The binder, an antibody Fv, covers a largely helical surface near the C-terminus of a NUDIX hydrolase from Leuconostoc. Two helices present aliphatic and aromatic side chains, the loop between them exposes its backbone, and nearby strands and the N-terminus form the rim.

Target: MNKIKMEQKNISYKSLIYQNQTILSSATVIILDDSKVLVGWNTWREQWELPSGHIEPGEKPIDAALRETSEEVHLNLNHIAYLDSFSVQRSTNEREHLRVVYVSHVNSSVSKEFIYNASEDENNKTQWIPLIQILNMANIDYSDWYILKALYKQLRV

Starting Fv: VH: EVQLVESGGGVVQPGRSLRLSCAASEFTFSDYDMHWVRQAPGKGLEWVALIGAYNPNRYYADSVKGRFTISRDNSKNTLYLQMNSLRAEDTAVYYCARIIRFPDLDDDHGDVWGQGTTVTVSS VL: EIVMTQSPAFMSATPGDKVNISCKASQDIYGFLNWYQQKPGEAAIFIIQEADILTPGISPRFSGSGYGTDFTLTINNIESEDAAYYFCLQNYQIPYTFGGGTKVEIK

Computed backbone of the complex, before any changes:
């Protein structure tokens, strides 16, 4: 009965901001080094996730994305590019919520430094993983999986 | 040409141990989650255990938890299942498996199951 | 644990028939459902993933449908080579769980 629906919106950033501000829920950055994506293990939810955070009242999605990247993965990115927005509807009785998604391409020097500085204790399992392999891993967050699948298909075109 | 070949099955008495091995070839073993699955005679399939590729957490079915240990040696492309305190209900064909959640246009990313190795636990 | 209920357990078909096999999940698994074919004494082979994506090299007579909790494997224009044991697997949540299987015989 209740089916969670995901949809890639294929809308421009301008259209997003003008038409959808009241349903914006989160900003997400996909951090790429070549074909590898930075993902983290969430110990509370027991799943792999992308860096993501709520868009605060009055905050632009891009500013939320930059803030969350600095807070969650301790990277200060010079720039990020808007990819698309993705709707999430958790049941037919609930409003559509939008996830705003950005991509940041980093070079190998940045990715090497992050790996060097990363903790591998039981509560902090951040890794660079090839995109295709993330899509096959157990316990990845479904909405992140959907977004990463869309990116994979786009990169293969 | 991707292959998984199990070994180490046999006939053992209840309470004894066996160690199963699974040799992997023709794919980058270290990139994939690996599974053990079993099928008791005349019964359906049961998932047994998983060891992660990038997060080496180990997961077990309740029926084997505390008795079985999954492990891997990526330098030898080998998956293991240590089975302790074996019971009659552990009698099954044990399959090594690579289970895929996302289709890829590359043929090398499909599911692969071994031919199985038989474990019989009887007195 | 997610229970997968598969039906029927057994069926007999005539070449040219259309066959439907049902798999129902005890909770929402989105599209994380695989279908496998297993012939006696052989390893299982992968025919459908993500509920409705046909594996390259598998006959287009096979198709999958469904999302959430109710899933169907359809075999159109069934042939004698399709006689096998068919089962579904949910790979959404650990522990992964299988349906009870469907034995298909062809007359």
């Amino acid at each position: 009965m209740n089916k969670i629906k995901m949809e890639q919106k294929n809308i421009s950033y301008k259209s997003l901001i003008y038409q959808n501000q009241t349903i914006l829920s989160s900003a997400t950055v996909i951090i790429l080094d070549d074909s590898k994506v930075l993902v983290g293990w969430n110990t509370w939810r027991e799943q792999w996730e992308l860096p993501s955070g709520h868009i605060e009242p009055g905050e632009k999605p891009i500013d939320a994305a930059l803030r969350e990247t600095s807070e969650e993965v301790h990277l200060n990115l010079n720039h990020i590019a808007y990819l698309d927005s993705f709707s999430v509807q958790r049941s037919t009785n609930e409003r559509e919520h939008l996830r705003v998604v950005y991509v940041s391409h980093v070079n190998s020097s940045v990715s090497k430094e992050f790996i060097y500085n990363a903790s591998e204790d039981e509560n902090n399992k951040t890794q660079w993983i090839p995109l295709i392999q993330i899509l096959n891993m157990a316990n990845i967050d479904y909405s992140d999986w959907y977004i990463l699948k869309a990116l994979y298909k786009q990169l293969r075109v | 040409e991707v292959q998984l070949v199990e070994s180490g099955g046999g006939v053992v008495q209840p309470g004894r141990s066996l160690r199963l091995s699974c040799a992997a070839s023709e794919f980058t073993f270290s990139d994939y989650d690996m599974h053990w699955v079993r099928q008791a005679p005349g019964k359906g399939l049961e998932w047994v255990a998983l060891i992660g590729a990038y997060n080496p957490n180990r997961y077990y079915a309740d029926s084997v938890k505390g008795r079985f240990t999954i492990s891997r040696d990526n330098s030898k492309n080998t998956l293991y299942l240590q089975m302790n305190s074996l019971r009659a209900e552990d009698t099954a064909v044990y399959y090594c498996a690579r289970i895929i959640r996302f289709p890829d246009l590359d043929d090398d990313h499909g599911d692969v199951w071994g031919q199985g190795t038989t474990v019989t636990v009887s007195s | 644990e997610i229970v997968m209920t598969q039906s029927p357990a057994f069926m007999s078909a005539t070449p040219g028939d259309k066959v439907n096999i049902s798999c129902k999940a005890s909770q929402d698994i989105y599209g994380f459902l695989n279908w496998y074919q297993q012939k006696p004494g052989e390893a299982a082979i992968f025919i459908i993933q993500e509920a409705d994506i046909l594996t390259p090299g598998i006959s287009p007579r096979f198709s999958g449908s469904g999302y959430g909790t109710d899933f169907t494997l359809t075999i159109n224009n069934i042939e004698s080579e399709d006689a096998a044991y068919y089962f579904c697997l949910q790979n959404y949540q650990i522990p992964y769980t299988f349906g009870g299987g469907t034995k298909v015989e062809i007359k």

Numbering is sequential along each chain; binder residues carry VH or VL, and unprefixed residues are the target's. All structures and outcomes here are computed predictions, not measurements, and real binding may differ.

At the outset, VH F102 lies among I132, L135, W145, K149 and Y152, while VH D33 and VH R101 hydrogen-bond to the loop backbone. Each mutant is compared with the reference, the best design so far.

## Mutant 1: VH 32 and VL 32

With VH Y32->F and VL F32->W, the binder is predicted to hold the target much as before. VH 32 still meets Q133 without its hydroxyl, and the larger VL ring still rests against Y142 and W145. Both sites seem to tolerate these aromatic swaps, but neither mutation is kept.

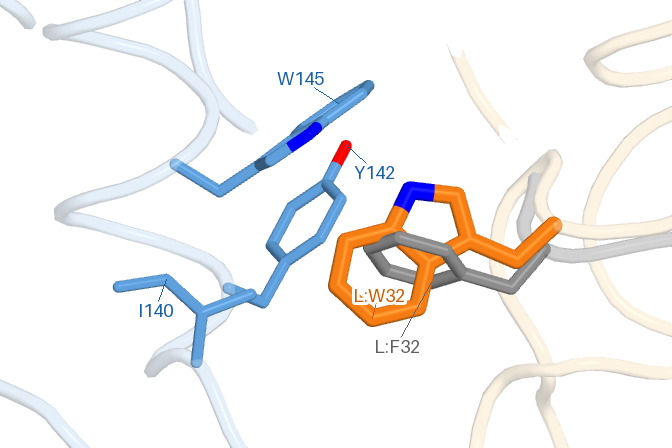
VL F32->W, with the old side chain gray, the new one orange, and target residues I140, Y142 and W145 blue. Only one of the repeated predictions is pictured each time, with dashes for its possible hydrogen bonds; the description keeps to bonds found in a majority of the models.

## Mutant 2: VH 100 and 101

If VH I100->T and VH R101->S are engineered in, the target is expected to find this a far looser partner. The isoleucine lay against N136, and the arginine made hydrogen bonds with N136 and M137. The mutant cannot be placed reliably; serine may be too short to reach the loop, though the threonine could also contribute.

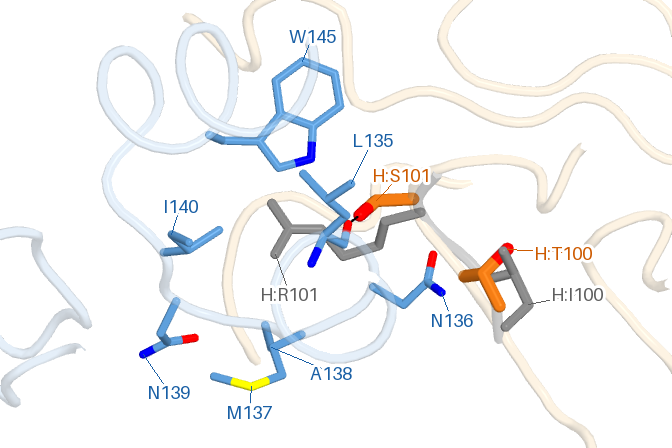
VH I100->T and VH R101->S beside N136, M137 and A138.

## Mutant 3: VH 54 and 102

The prediction for VH Y54->L with VH F102->I is that binding is down. Leucine keeps I129 but loses P130, M137 and the backbone hydrogen bond to Q127. Isoleucine stays between the helices but no longer reaches W145, and VH D33 loses its bond to A138. Smaller aliphatic groups probably fill one or both sites less well.

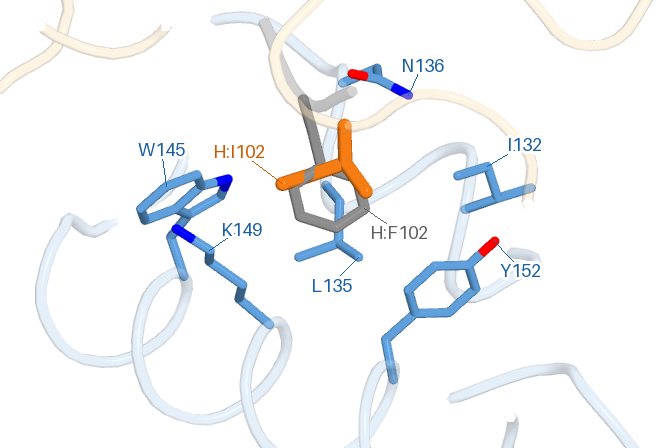
VH F102->I among I132, L135, W145, K149 and Y152.

## Mutant 4: VH 105 and VL 96

Introduced together, VH L105->I and VL Y96->E leave predicted affinity about the same. The original residues only graze R156 and A138, respectively, and their replacements make no lasting contact. A salt bridge appears between VL D28 and K3 without evident benefit, and the reference stands.

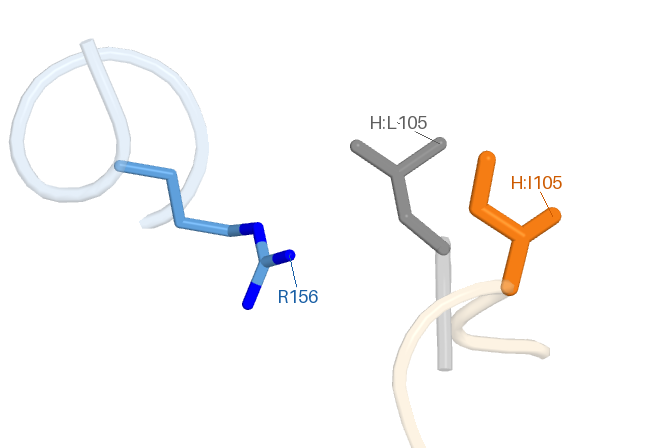
VH L105->I near R156.

## Mutant 5: VH 54 and VL 28

Modelled with VH Y54->V and VL D28->S, the Fv binds more weakly than the reference. Valine touches I129, Q133 and M137 but gives up P130 and the bond to Q127. VL 28 is peripheral before and after, so the missing tyrosine is the likelier cause.

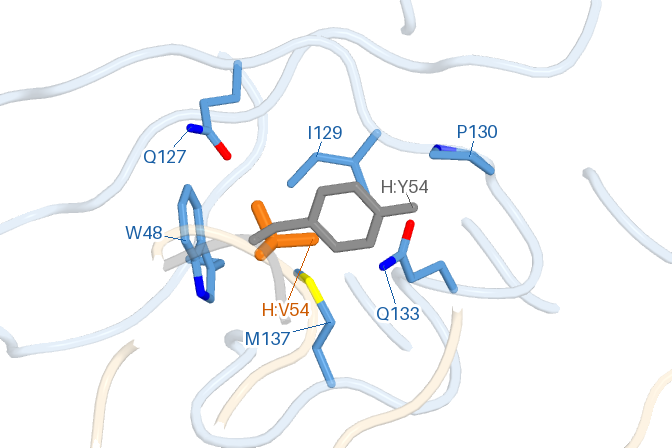
VH Y54->V with Q127, I129, P130, Q133 and M137.

## Mutant 6: VH 57 and VL 32

With VH N57->Y and VL F32->L, the binder is expected to bind about as avidly as before. VH 57 trades a glancing contact with W41 for equally faint ones with W48 and N139. Leucine still meets Y142 and W145, suggesting that VL 32 need not be aromatic. Neither mutation goes forward.

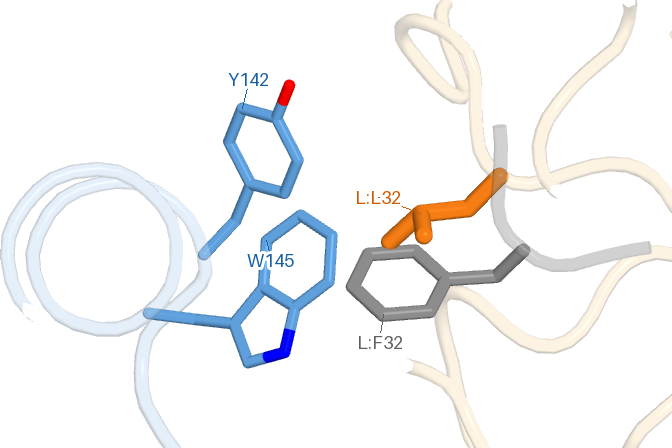
VL F32->L against Y142 and W145.

## Mutant 7: VH 33 and 54

Engineering in VH D33->E and VH Y54->F makes a much looser partner in the prediction. The aspartate bonded to the A138 backbone, and the tyrosine covered I129, P130 and M137. No dependable complex emerges, so either an overlong carboxylate arm or the missing hydroxyl could be responsible.

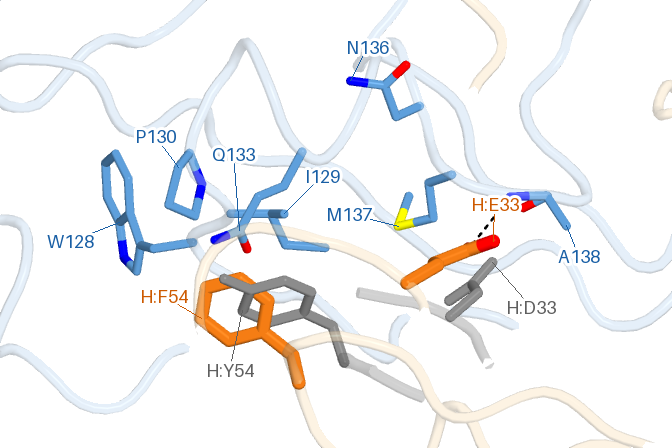
VH D33->E and VH Y54->F near I129, P130, M137 and A138.

## Mutant 8: VH 50 and 101

For VH L50->V with VH R101->Q, predicted binding is sharply down. The leucine only brushed A138, whereas the arginine engaged N136 and M137. The mutant has no trustworthy placement, but alongside mutant 2 it suggests that a neutral polar group is insufficient at VH 101.

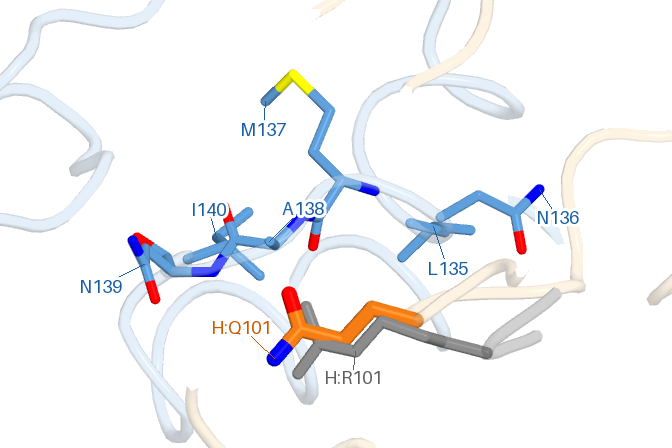
VH R101->Q, overlaid on the reference pose, beside N136, M137 and A138.

## Mutant 9: VH 100 and 101

Introduced into the binder, VH I100->V and VH R101->K improve predicted affinity. Valine preserves the N136 contact. Lysine shifts from the arginine's partners, N136 and M137, to lie against A138 and bond to its backbone, while VH D33 gains contact with M137. An ammonium group suits an exposed carbonyl, although the two mutations cannot be credited separately. Both enter the new reference.

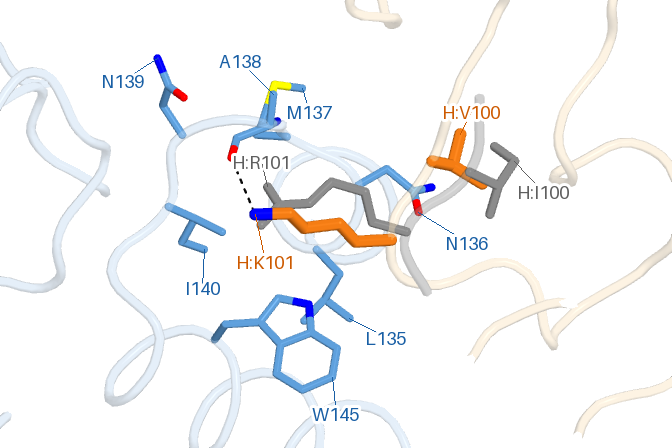
VH I100->V and VH R101->K alongside N136, M137 and A138.

## Mutant 10: VH 105 and VL 92

Carrying VH L105->F and VL Y92->R, the Fv is computed to bind about as strongly as the new reference. There the leucine leans on R156; phenylalanine lets that contact go, while VL 92 only skims A138 either way. Neither contact appears important, and the reference is unchanged.

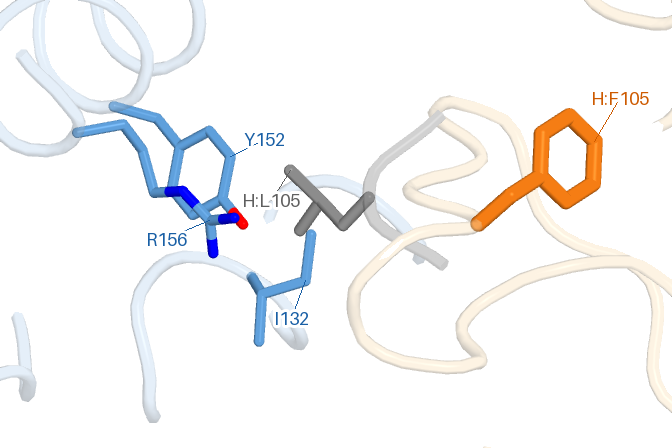
VH L105->F near I132, Y152 and R156.

## Mutant 11: VH 31 and 105

With VH D31->L and VH L105->W, the binder is predicted to bind less avidly. VH 31 still touches Q133, VH 105 leaves R156, and VH D33 loses M137. Since mutant 10 shed the R156 contact harmlessly, the contacts offer no clear explanation.

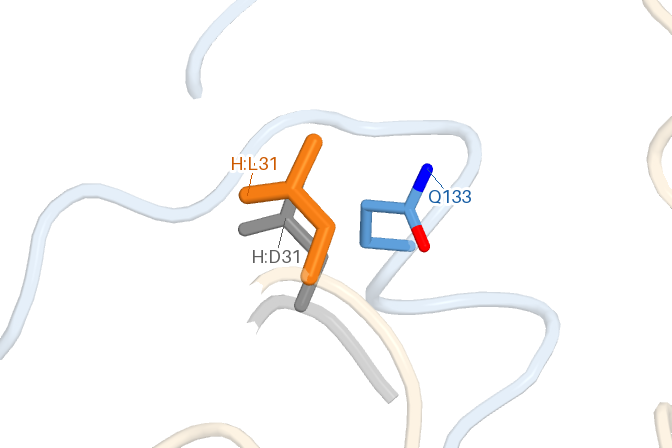
VH D31->L beside Q133.

## Mutant 12: VL 30 and 32

If VL Y30->R and VL F32->P are built in, the target is expected to find the Fv a looser partner. Arginine stays against I4 and Y142 but lacks the tyrosine's hydrogen bond to the I4 backbone. Proline keeps Y142, loses W145 and may also distort CDR-L1. Either mutation could account for the drop.

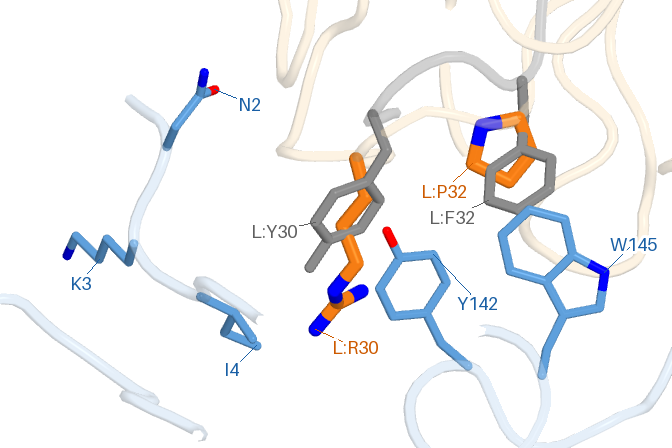
VL Y30->R and VL F32->P with I4, Y142 and W145.

## Mutant 13: VH 33 and VL 96

The computed call for VH D33->V with VL Y96->W is that binding falls steeply. Valine cannot reproduce the aspartate's hydrogen bond to A138 and scarcely reaches M137. Tryptophan adds contact with A138, yet the pair still loses. Together with mutant 7, this suggests that the loop needs a precisely placed carboxylate.

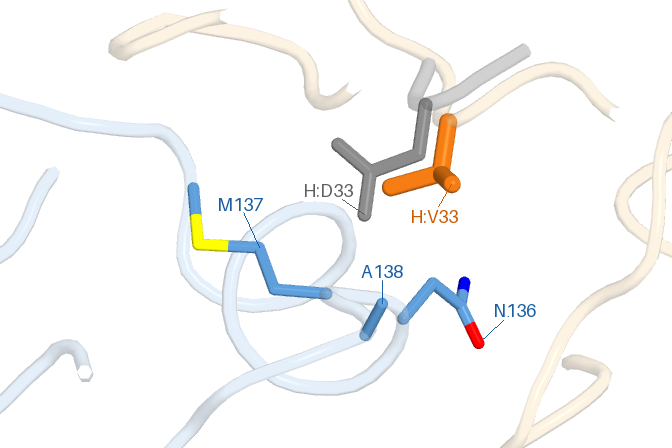
VH D33->V facing N136, M137 and A138.

## Mutant 14: VH 32 and 100

Introduced together, VH Y32->L and VH V100->A compromise predicted affinity. Both side chains shrink, and their respective contacts with Q133 and N136 become marginal. VH K101 also stops resting on A138, though it gains a bond to the M137 backbone. The fit along this helix probably slackens.

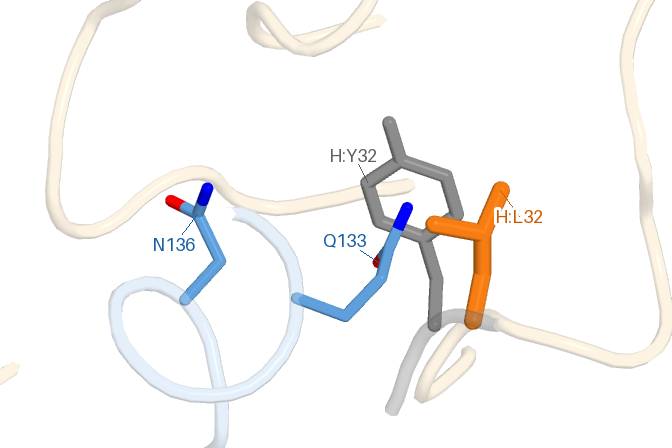
VH Y32->L near Q133 and N136.

## Mutant 15: VH 31 and 106

Modelled with VH D31->G and VH D106->E, the Fv binds more strongly than the reference. Glutamate forms a salt bridge with R156 where the shorter aspartate made no stable contact. Glycine largely releases Q133, which now hydrogen-bonds to VH Y54; VH Y59 also bonds to E46, and VH F102 reaches K153. Extra reach and extra room may both help, and both mutations are carried forward.

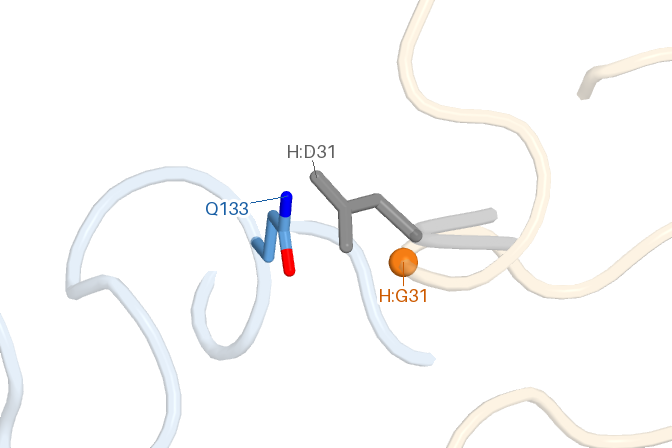
VH D31->G beside Q133.

## Mutant 16: VH 101 and 104

With VH K101->T and VH D104->Y, the binder is expected to bind far less avidly. The lysine held N136 and A138, while the aspartate bonded to Y152 and paired with R156. Two charged anchors go at once, and without a reliable structure their contributions remain unclear.

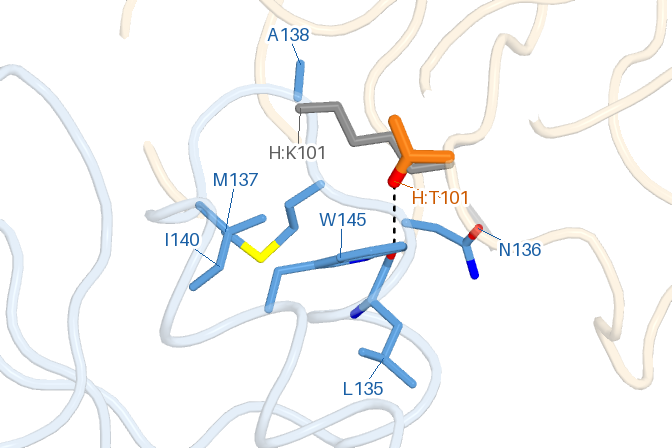
VH K101->T beside N136, M137 and A138.

## Mutant 17: VL 30 and 32

Building in VL Y30->F and VL F32->Y yields a far looser predicted partner. VL 30 loses the hydroxyl that presumably bonded to the I4 backbone, while VL 32 gains one where it sat against Y142 and W145. The complex is too uncertain to distinguish a lost bond from an awkwardly buried polar group.

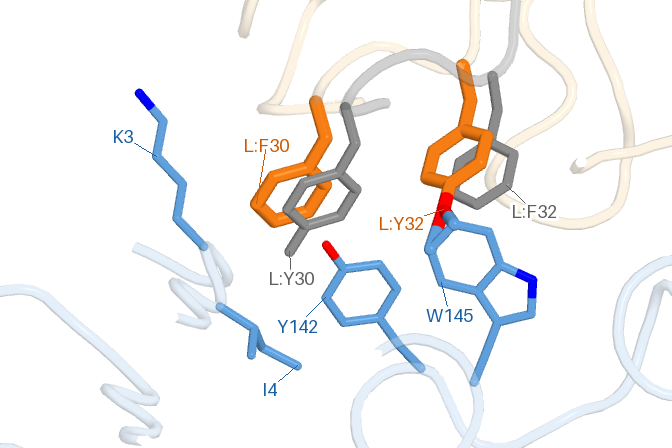
VL Y30->F and VL F32->Y with K3, I4, Y142 and W145.

## The resulting design

The best design is mutant 15, which carries VH D31->G, VH I100->V, VH R101->K and VH D106->E and is predicted to bind far better than the starting Fv.

Final Fv: VH: EVQLVESGGGVVQPGRSLRLSCAASEFTFSGYDMHWVRQAPGKGLEWVALIGAYNPNRYYADSVKGRFTISRDNSKNTLYLQMNSLRAEDTAVYYCARIVKFPDLEDDHGDVWGQGTTVTVSS VL: EIVMTQSPAFMSATPGDKVNISCKASQDIYGFLNWYQQKPGEAAIFIIQEADILTPGISPRFSGSGYGTDFTLTINNIESEDAAYYFCLQNYQIPYTFGGGTKVEIK

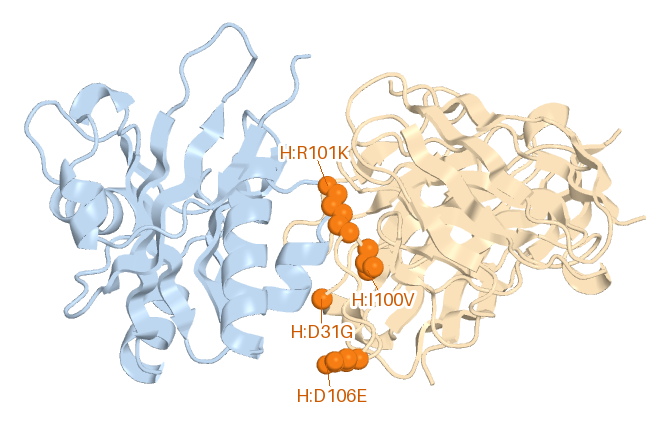
The final complex, with the target pale blue, the binder pale orange and the mutated side chains as orange spheres.

The predictions favor a polar grip on the loop backbone at A138, from aspartate at VH 33 and a long cation at VH 101, best as lysine beside VH V100. Aromatics flank it: VH F102 between the helices, VH Y54 over I129 and M137, and VL Y30 against I4 and Y142. VL 32 accepts phenylalanine, tryptophan or leucine against Y142 and W145. Acids at VH 104, 106 and 107 complement R156, and VH 31 can do without a side chain.

Because the mutations all came in pairs, single-position rules are inferences. With that caution, the predictions argue against neutral residues at VH 101, replacing VH D33, trimming the side chains that cover the helices, or giving up the tyrosines at VH 54 and VL 30, even for phenylalanine.